The target was NEQ009.

Target sequence: MKEIEQVIEEFNRLHKANCKLLEIKDDTIIVLFSGHICFTCGTYDYFEDLAVLLSEKLNKQYGVEKYEQLNGDYIVYYKPKEKIKQTKRDIKVIFFQI

Starting nanobody, numbered sequentially along its chain: QVQLVESGGGLVQAGGSLKVSCAASGRTFDLSIMAWFRQAPGKEREFVSGIIFRSLPVYADSVKGRFTISRDNTKNTVSLQMDSLKPEDTAVYYCAAALEFSQYYYDPEEYDYWGQGTQVTVSS

Folding the sequences together gives this model.
Amino acid sequence: MKEIEQVIEEFNRLHKANCKLLEIKDDTIIVLFSGHICFTCGTYDYFEDLAVLLSEKLNKQYGVEKYEQLNGDYIVYYKPKEKIKQTKRDIKVIFFQI
Amino acid sequence: QVQLVESGGGLVQAGGSLKVSCAASGRTFDLSIMAWFRQAPGKEREFVSGIIFRSLPVYADSVKGRFTISRDNTKNTVSLQMDSLKPEDTAVYYCAAALEFSQYYYDPEEYDYWGQGTQVTVSS
């Protein structure tokens, strides 16, 4: 079982969530978030919690590059922090979290 | 560049089944979605089904439960199995693909590449 899938399974167990690895593309990890965690004020905090777990497992700092809505779910993009372009993430967070 | 080629269209009686396939070639690793649209005479293209990030199927409400989209793991081929066909399913079926995912995946303007289409005709 791949390390990334193991982290997502641990996250799902800890939070009673149903997240799924969609794709690994270059150094981007693309994850589907679904279920109750997508319908709370703290949804972004869940995205960051997975980034922490990925960072710990992979021994490399990962962050949320961006996320997009899909029919009540979210598609979340994780990259090594040194490769995240600030402008896109800041714009999306402002429009969707507030 | 990506090139999309549809196949498998034809004539079928109502209640029958048909499978259409889309073979993708070129720089297909960058695609975030492959989808099927259809266009009946005098109507606009409408979304039918798609596969997001090579793994997540989505369907238009009008075909949910009757159509099944699948991807061949050994080829860059996306297929649409169409069961319980109705005369109103008659259309040209187009394969489409996009580099970037959009939550508006049902909108044809969000797609970068298009095939030439394959005719599906459902007779009563």

All structures and outcomes here were computed, and none of these judgments of the interface rests on an experiment.

## Design 1: Q103->H

The binder's Q103, in CDR3, only grazed target Q69. With histidine in its place, the design came out behind in the prediction. The nanobody could no longer be placed reliably on the target, leaving no new contacts to examine. A rigid ring may have fitted poorly where a flexible amide could adapt. The starting nanobody remained the running best.

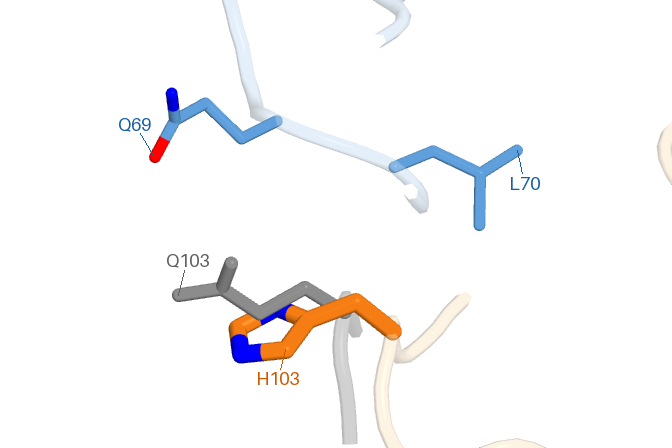
Q103->H near target Q69 and L70, with the old side chain in gray, the new one in orange and target residues in blue. Each close-up shows one of several predicted models, with close polar atoms joined by dashes; only those that persist from model to model count as bonds in the text.

## Design 2: D30->G

In CDR1, D30 made a hydrogen bond to target K25 through its backbone. The substitution to glycine finished level with the running best and was not kept. Glycine made the same bond, which needs no side chain, so the aspartate's carboxylate had probably contributed little.

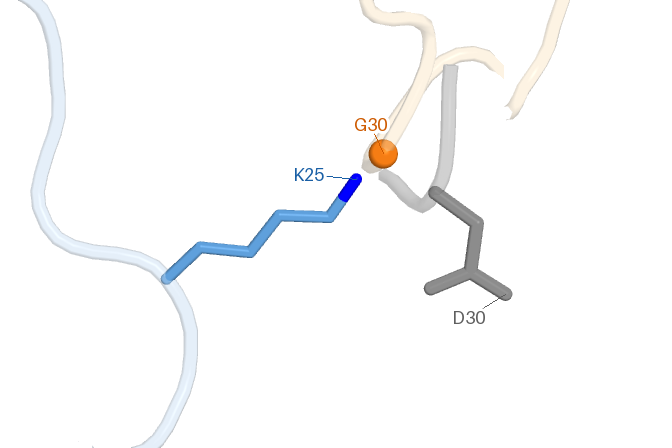
D30->G beside target K25.

## Design 3: L56->Y

Tyrosine replaced L56, a CDR2 residue resting against target L32. The prediction put this design neither ahead nor behind. Y56 kept the L32 contact, reached target L70 and formed a hydrogen bond with target D73. There seemed to be room for a larger side chain, but the added contacts brought no net benefit, and leucine stayed.

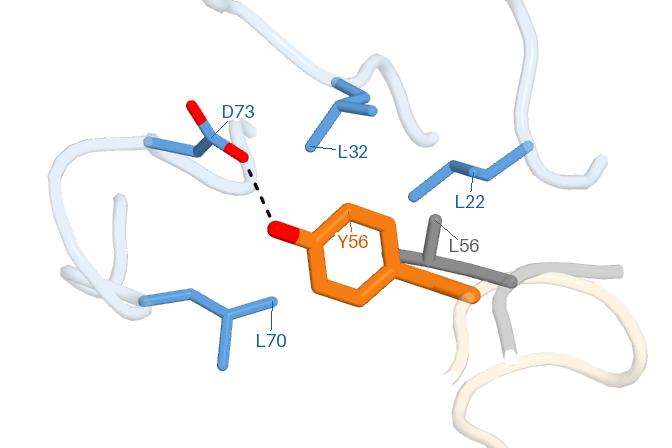
L56->Y among target L22, L32, L70 and D73.

## Design 4: R54->V

R54 in CDR2 made only glancing contact with target E23. Exchanging it for valine left the prediction essentially unchanged. The short, branched side chain sat against E23, which suggested that a positive charge was not essential here at this stage. Arginine was retained.

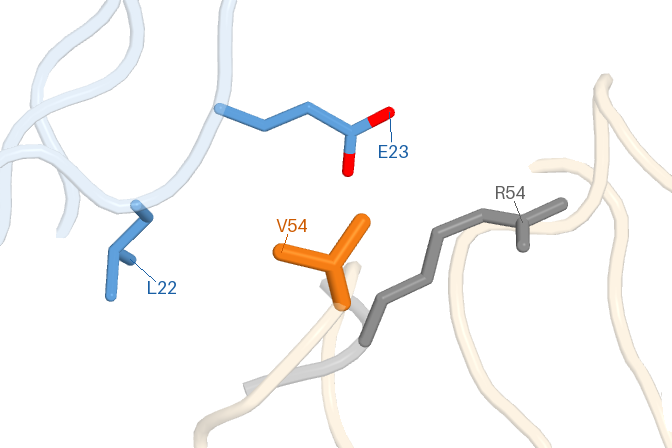
R54->V next to target L22 and E23.

## Design 5: F29->E

F29, in CDR1, had no consistent contact with the target. With glutamate there, the design came out ahead in the prediction and became the running best.

E29 itself only brushed target K25, but CDR2 gained contacts: R54 settled against target E23, and S55 formed a hydrogen bond to the backbone of target L22. An acidic side chain near a lysine may have encouraged a slightly different seating of the nanobody, with much of the benefit appearing in another loop.

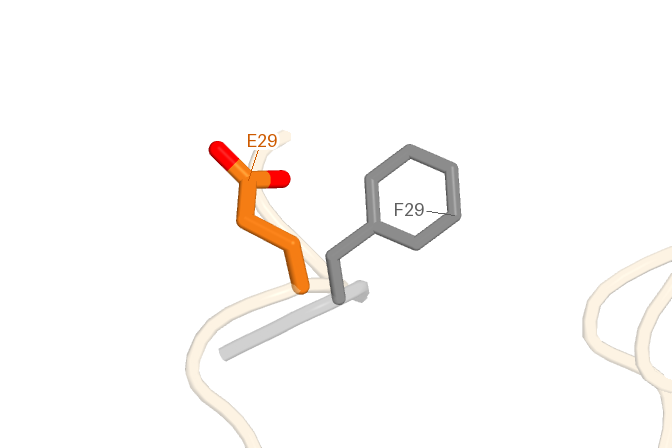
F29->E, with no target residue close enough to be drawn.

## Design 6: L56->G

In the running best, now carrying E29, the binder's L56 lay against target L22 and L32. Cutting it back to glycine put the design far behind in the prediction, and no dependable binding arrangement emerged. Since tyrosine had been tolerated earlier, this position probably needed a substantial nonpolar surface to cover the target's leucines. Glycine may also have loosened the loop.

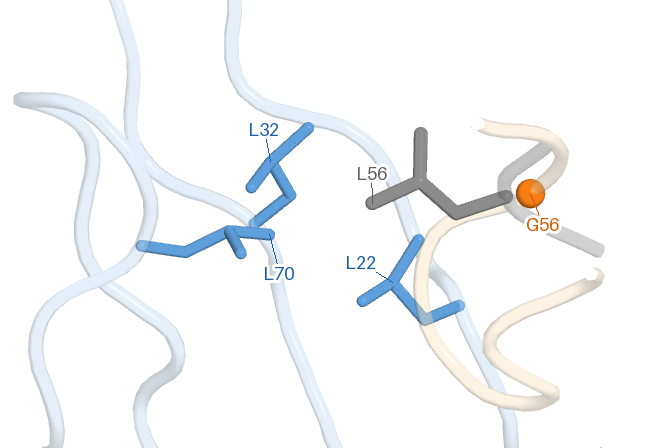
L56->G laid onto the earlier design's pose, with target L22, L32 and L70.

## Design 7: F53->H

The CDR2 residue F53 was surrounded by target L22, E23, I30, I75 and Y77. Its replacement by histidine came out ahead in the prediction.

H53 still lay against L22, I30, I75 and Y77, and it now made hydrogen bonds to E23 and Y77. Histidine offers a flat ring with nitrogens that can donate or accept such bonds, which likely suited a hydrophobic patch bordered by polar groups. H53 joined E29 in the running best.

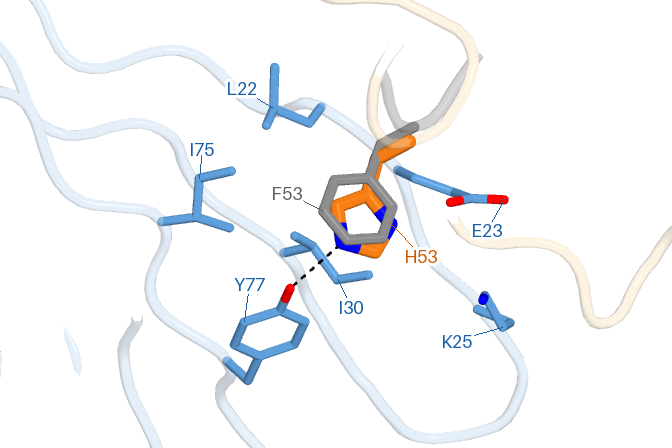
F53->H amid target L22, E23, K25, I30, I75 and Y77.

## Design 8: S55->L

Leucine took the place of S55, the CDR2 serine that hydrogen-bonded to the backbone of target L22. This design fell behind the running best in the prediction. L55 traded the bond for nonpolar contact with L22, while the binder's neighboring L56 lost L22 and picked up target L70. Either the missing bond or the added bulk could have been responsible.

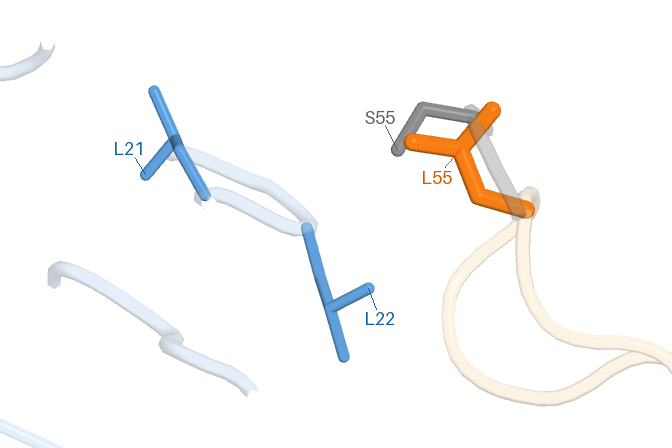
S55->L beside target L21 and L22.

## Design 9: S55->F

The same serine, with its bond to the target's L22 backbone, was changed to phenylalanine. The prediction placed the result far behind. F55 leaned on target K20 and L22, but the binder's H53 and L56 both lost contact with L22, and L56 again reached target L70. The large ring appeared to make its own contacts at its neighbors' expense.

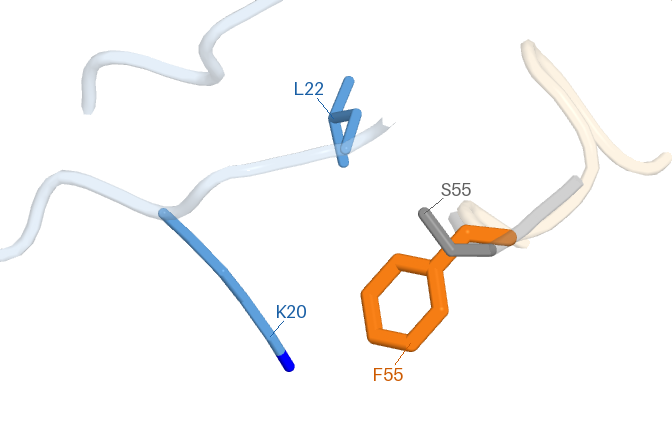
S55->F near target K20 and L22.

## Design 10: S55->A

Alanine removed the hydroxyl that linked S55 to the target's L22 backbone, without adding bulk. This design came out about even in the prediction.

A55 touched L22, although the binder's L56 lost that residue and its Q103 lost target Q69. The hydrogen bond thus seemed dispensable, making size the likelier reason that leucine had cost something and phenylalanine more. The running best kept serine.

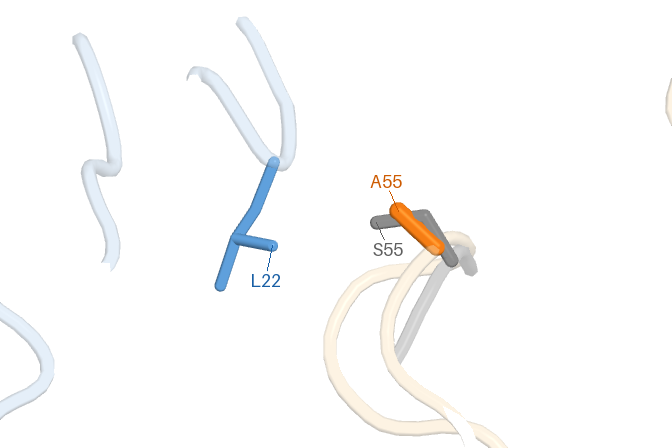
S55->A next to target L22.

## Design 11: D30->Y

By now D30 in CDR1 only skimmed target K25. Putting tyrosine there made no appreciable difference to the prediction, and the substitution was not carried forward. Y30 met K25 just as lightly, so the ring probably found no surface to cover at this edge of the interface.

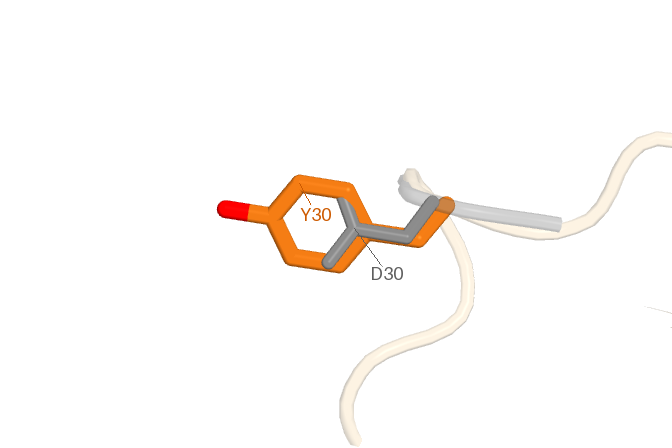
D30->Y, with no target residue near enough to show.

## Design 12: Q103->Y

The binder's Q103, which had come to rest against target Q69 in the running best, was replaced by tyrosine. The design landed far behind in the prediction, with its position on the target uncertain. Histidine and tyrosine had now both fared poorly, suggesting that this CDR3 site accommodated a slender, flexible side chain better than a ring.

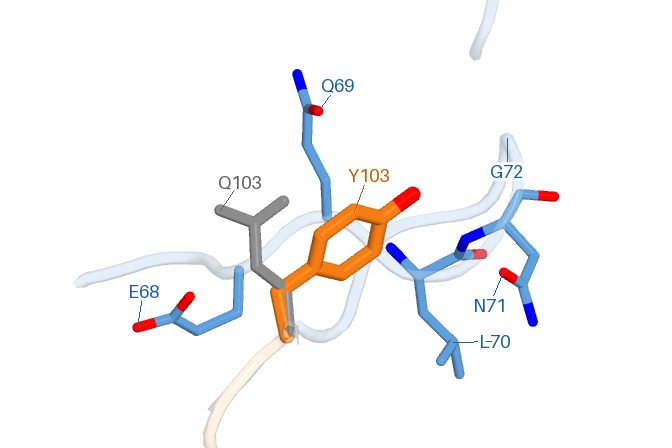
Q103->Y laid onto the earlier design's pose, alongside target E68, Q69, L70, N71 and G72.

## Design 13: F101->Y

F101 in CDR3 lay across target E68, L70 and I75, and tyrosine added a single hydroxyl to its ring. The variant came out behind in the prediction.

Y101 touched E68 and hydrogen-bonded to it, but lost L70 and I75. Elsewhere, binder H53 gained packing against target E23, and the backbone of binder L99 bonded to target K25. However, the binder's I52 lost target L70, Q103 lost target Q69, and R54 lost a salt bridge it had been making with target E23. Satisfying the hydroxyl may have drawn the ring off its hydrophobic seat and shifted the wider interface.

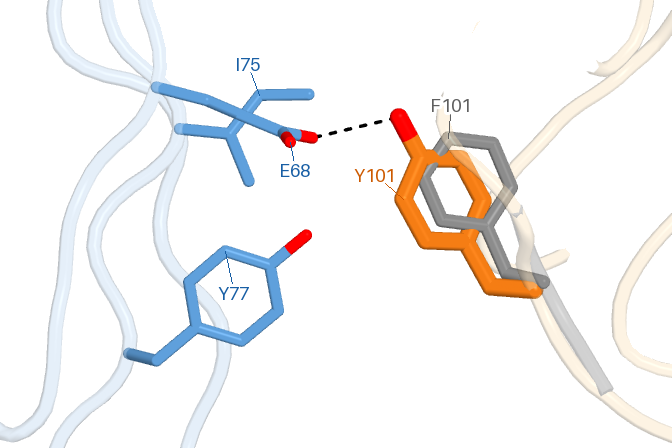
F101->Y with target E68, I75 and Y77, the old binder laid onto the new pose.

## Design 14: D30->N

Asparagine preserved the shape of D30, still in faint contact with target K25, while removing its charge. The prediction was effectively a tie, and aspartate stayed. N30 made the same marginal contact. With glycine and tyrosine also neutral, neither size nor negative charge seemed to matter much here.

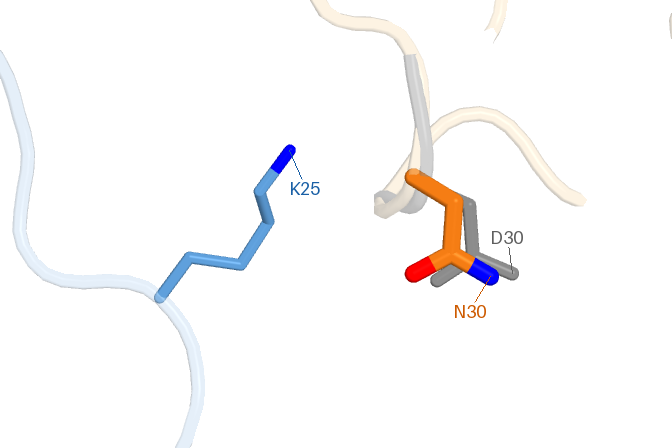
D30->N beside target K25.

## Design 15: F101->Q

Glutamine replaced the F101 ring that covered target E68, L70 and I75. This design trailed far behind in the prediction, and no convincing placement of the nanobody was found. Together with the tyrosine result, this pointed to a need for nonpolar packing: adding a polar group to the ring was costly, and replacing the ring with a polar chain was costlier.

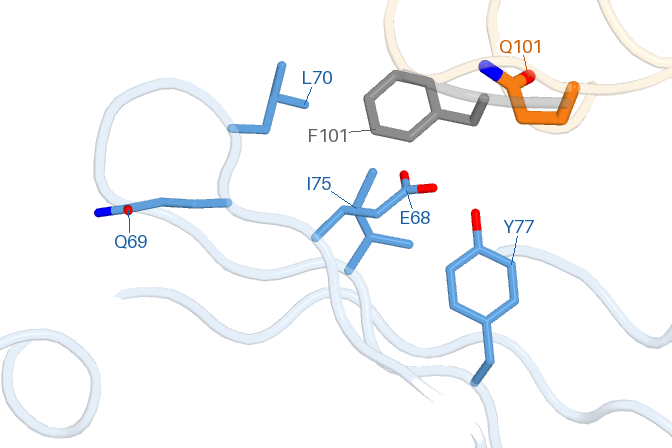
F101->Q among target E68, Q69, L70, I75 and Y77.

## Design 16: I52->R

I52, in CDR2, sat against target L70. With arginine there, the design came out far behind in the prediction and had no well-defined binding position. A long, charged side chain was probably hard to bury against a leucine that the binder's F101 and Y105 also contacted, although this substitution alone could not separate size from charge.

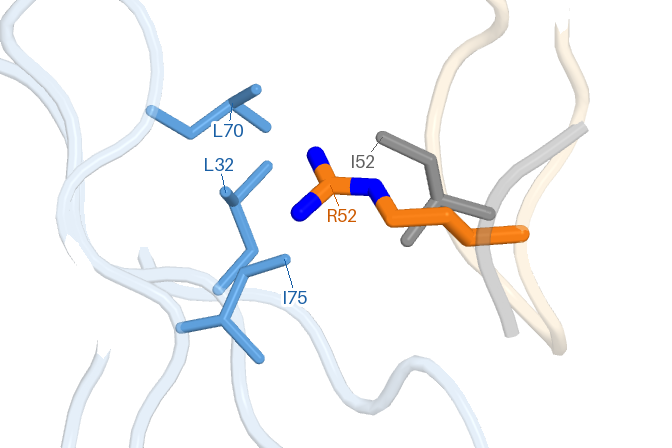
I52->R laid onto the earlier design's pose, with target L32, L70 and I75.

## Design 17: L31->I

L31 in CDR1, which lightly brushed target K25, was changed to its isomer isoleucine. The design moved ahead in the prediction, and I31 joined E29 and H53 in the running best. I31 had no persistent contact with the target, so the contacts did not explain the gain. Branching closer to the backbone might have influenced the loop's shape.

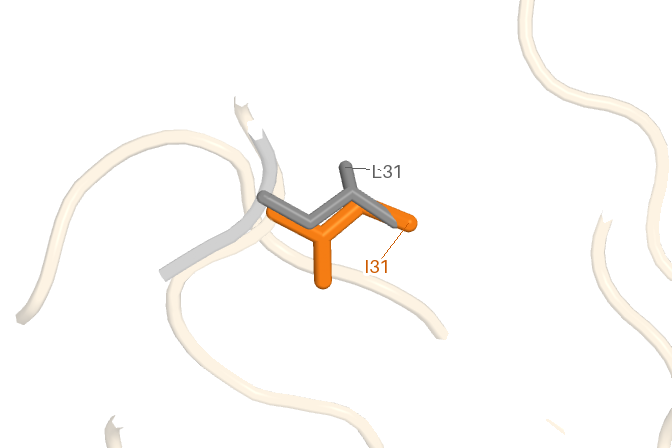
L31->I, with no target residue within drawing range.

## Design 18: E100->Q

E100, next to F101 in CDR3, made no lasting contact with the target. Its neutral counterpart glutamine drew level in the prediction and was not adopted. Q100 likewise stayed out of the interface, which probably explained why losing the charge mattered so little.

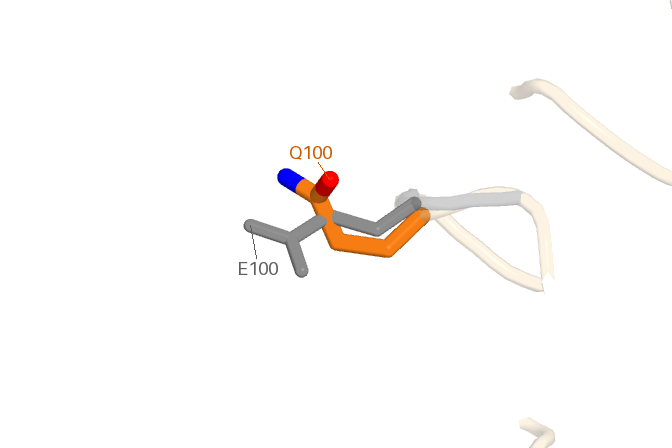
E100->Q, with no target residue close enough to appear.

## What the predictions favored

The best overall was design 17, carrying F29->E + L31->I + F53->H. It came out far ahead of the starting nanobody in the prediction, with moderate confidence in its modelled interface.

Final sequence: QVQLVESGGGLVQAGGSLKVSCAASGRTEDISIMAWFRQAPGKEREFVSGIIHRSLPVYADSVKGRFTISRDNTKNTVSLQMDSLKPEDTAVYYCAAALEFSQYYYDPEEYDYWGQGTQVTVSS

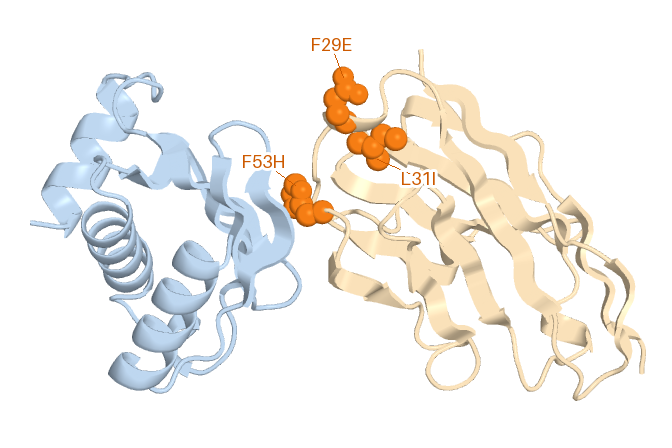
The whole final complex, with the target in pale blue, the binder in pale orange and side chains that differ from the start as orange spheres.

The predictions favored a binder that used CDR2 and CDR3 to cover the target's hydrophobic strand residues L22, I30, L32, L70 and I75. Nonpolar side chains served best at binder I52 and F101, while position 56 accepted leucine or tyrosine. At 53, histidine was preferred to phenylalanine, apparently because it combined ring packing with hydrogen bonds to target E23 and Y77. Position 55 called for a small residue, serine or alanine, and 103 for glutamine over either ring tried.

Binder R54 formed a salt bridge with target E23, though valine had been tolerated earlier. Binder Y105 touched target L70 and hydrogen-bonded to N71, but was never varied. In CDR1, the predictions favored E29, whose backbone bonded to target K25 in the final model, and I31, while positions 30 and 100 were indifferent to the substitutions tried.

The changes to avoid, as predicted, were bulk at 55, glycine at 56, arginine at 52, polar groups at 101 and aromatic rings at 103. An added contact was most promising when it left the existing hydrophobic packing intact.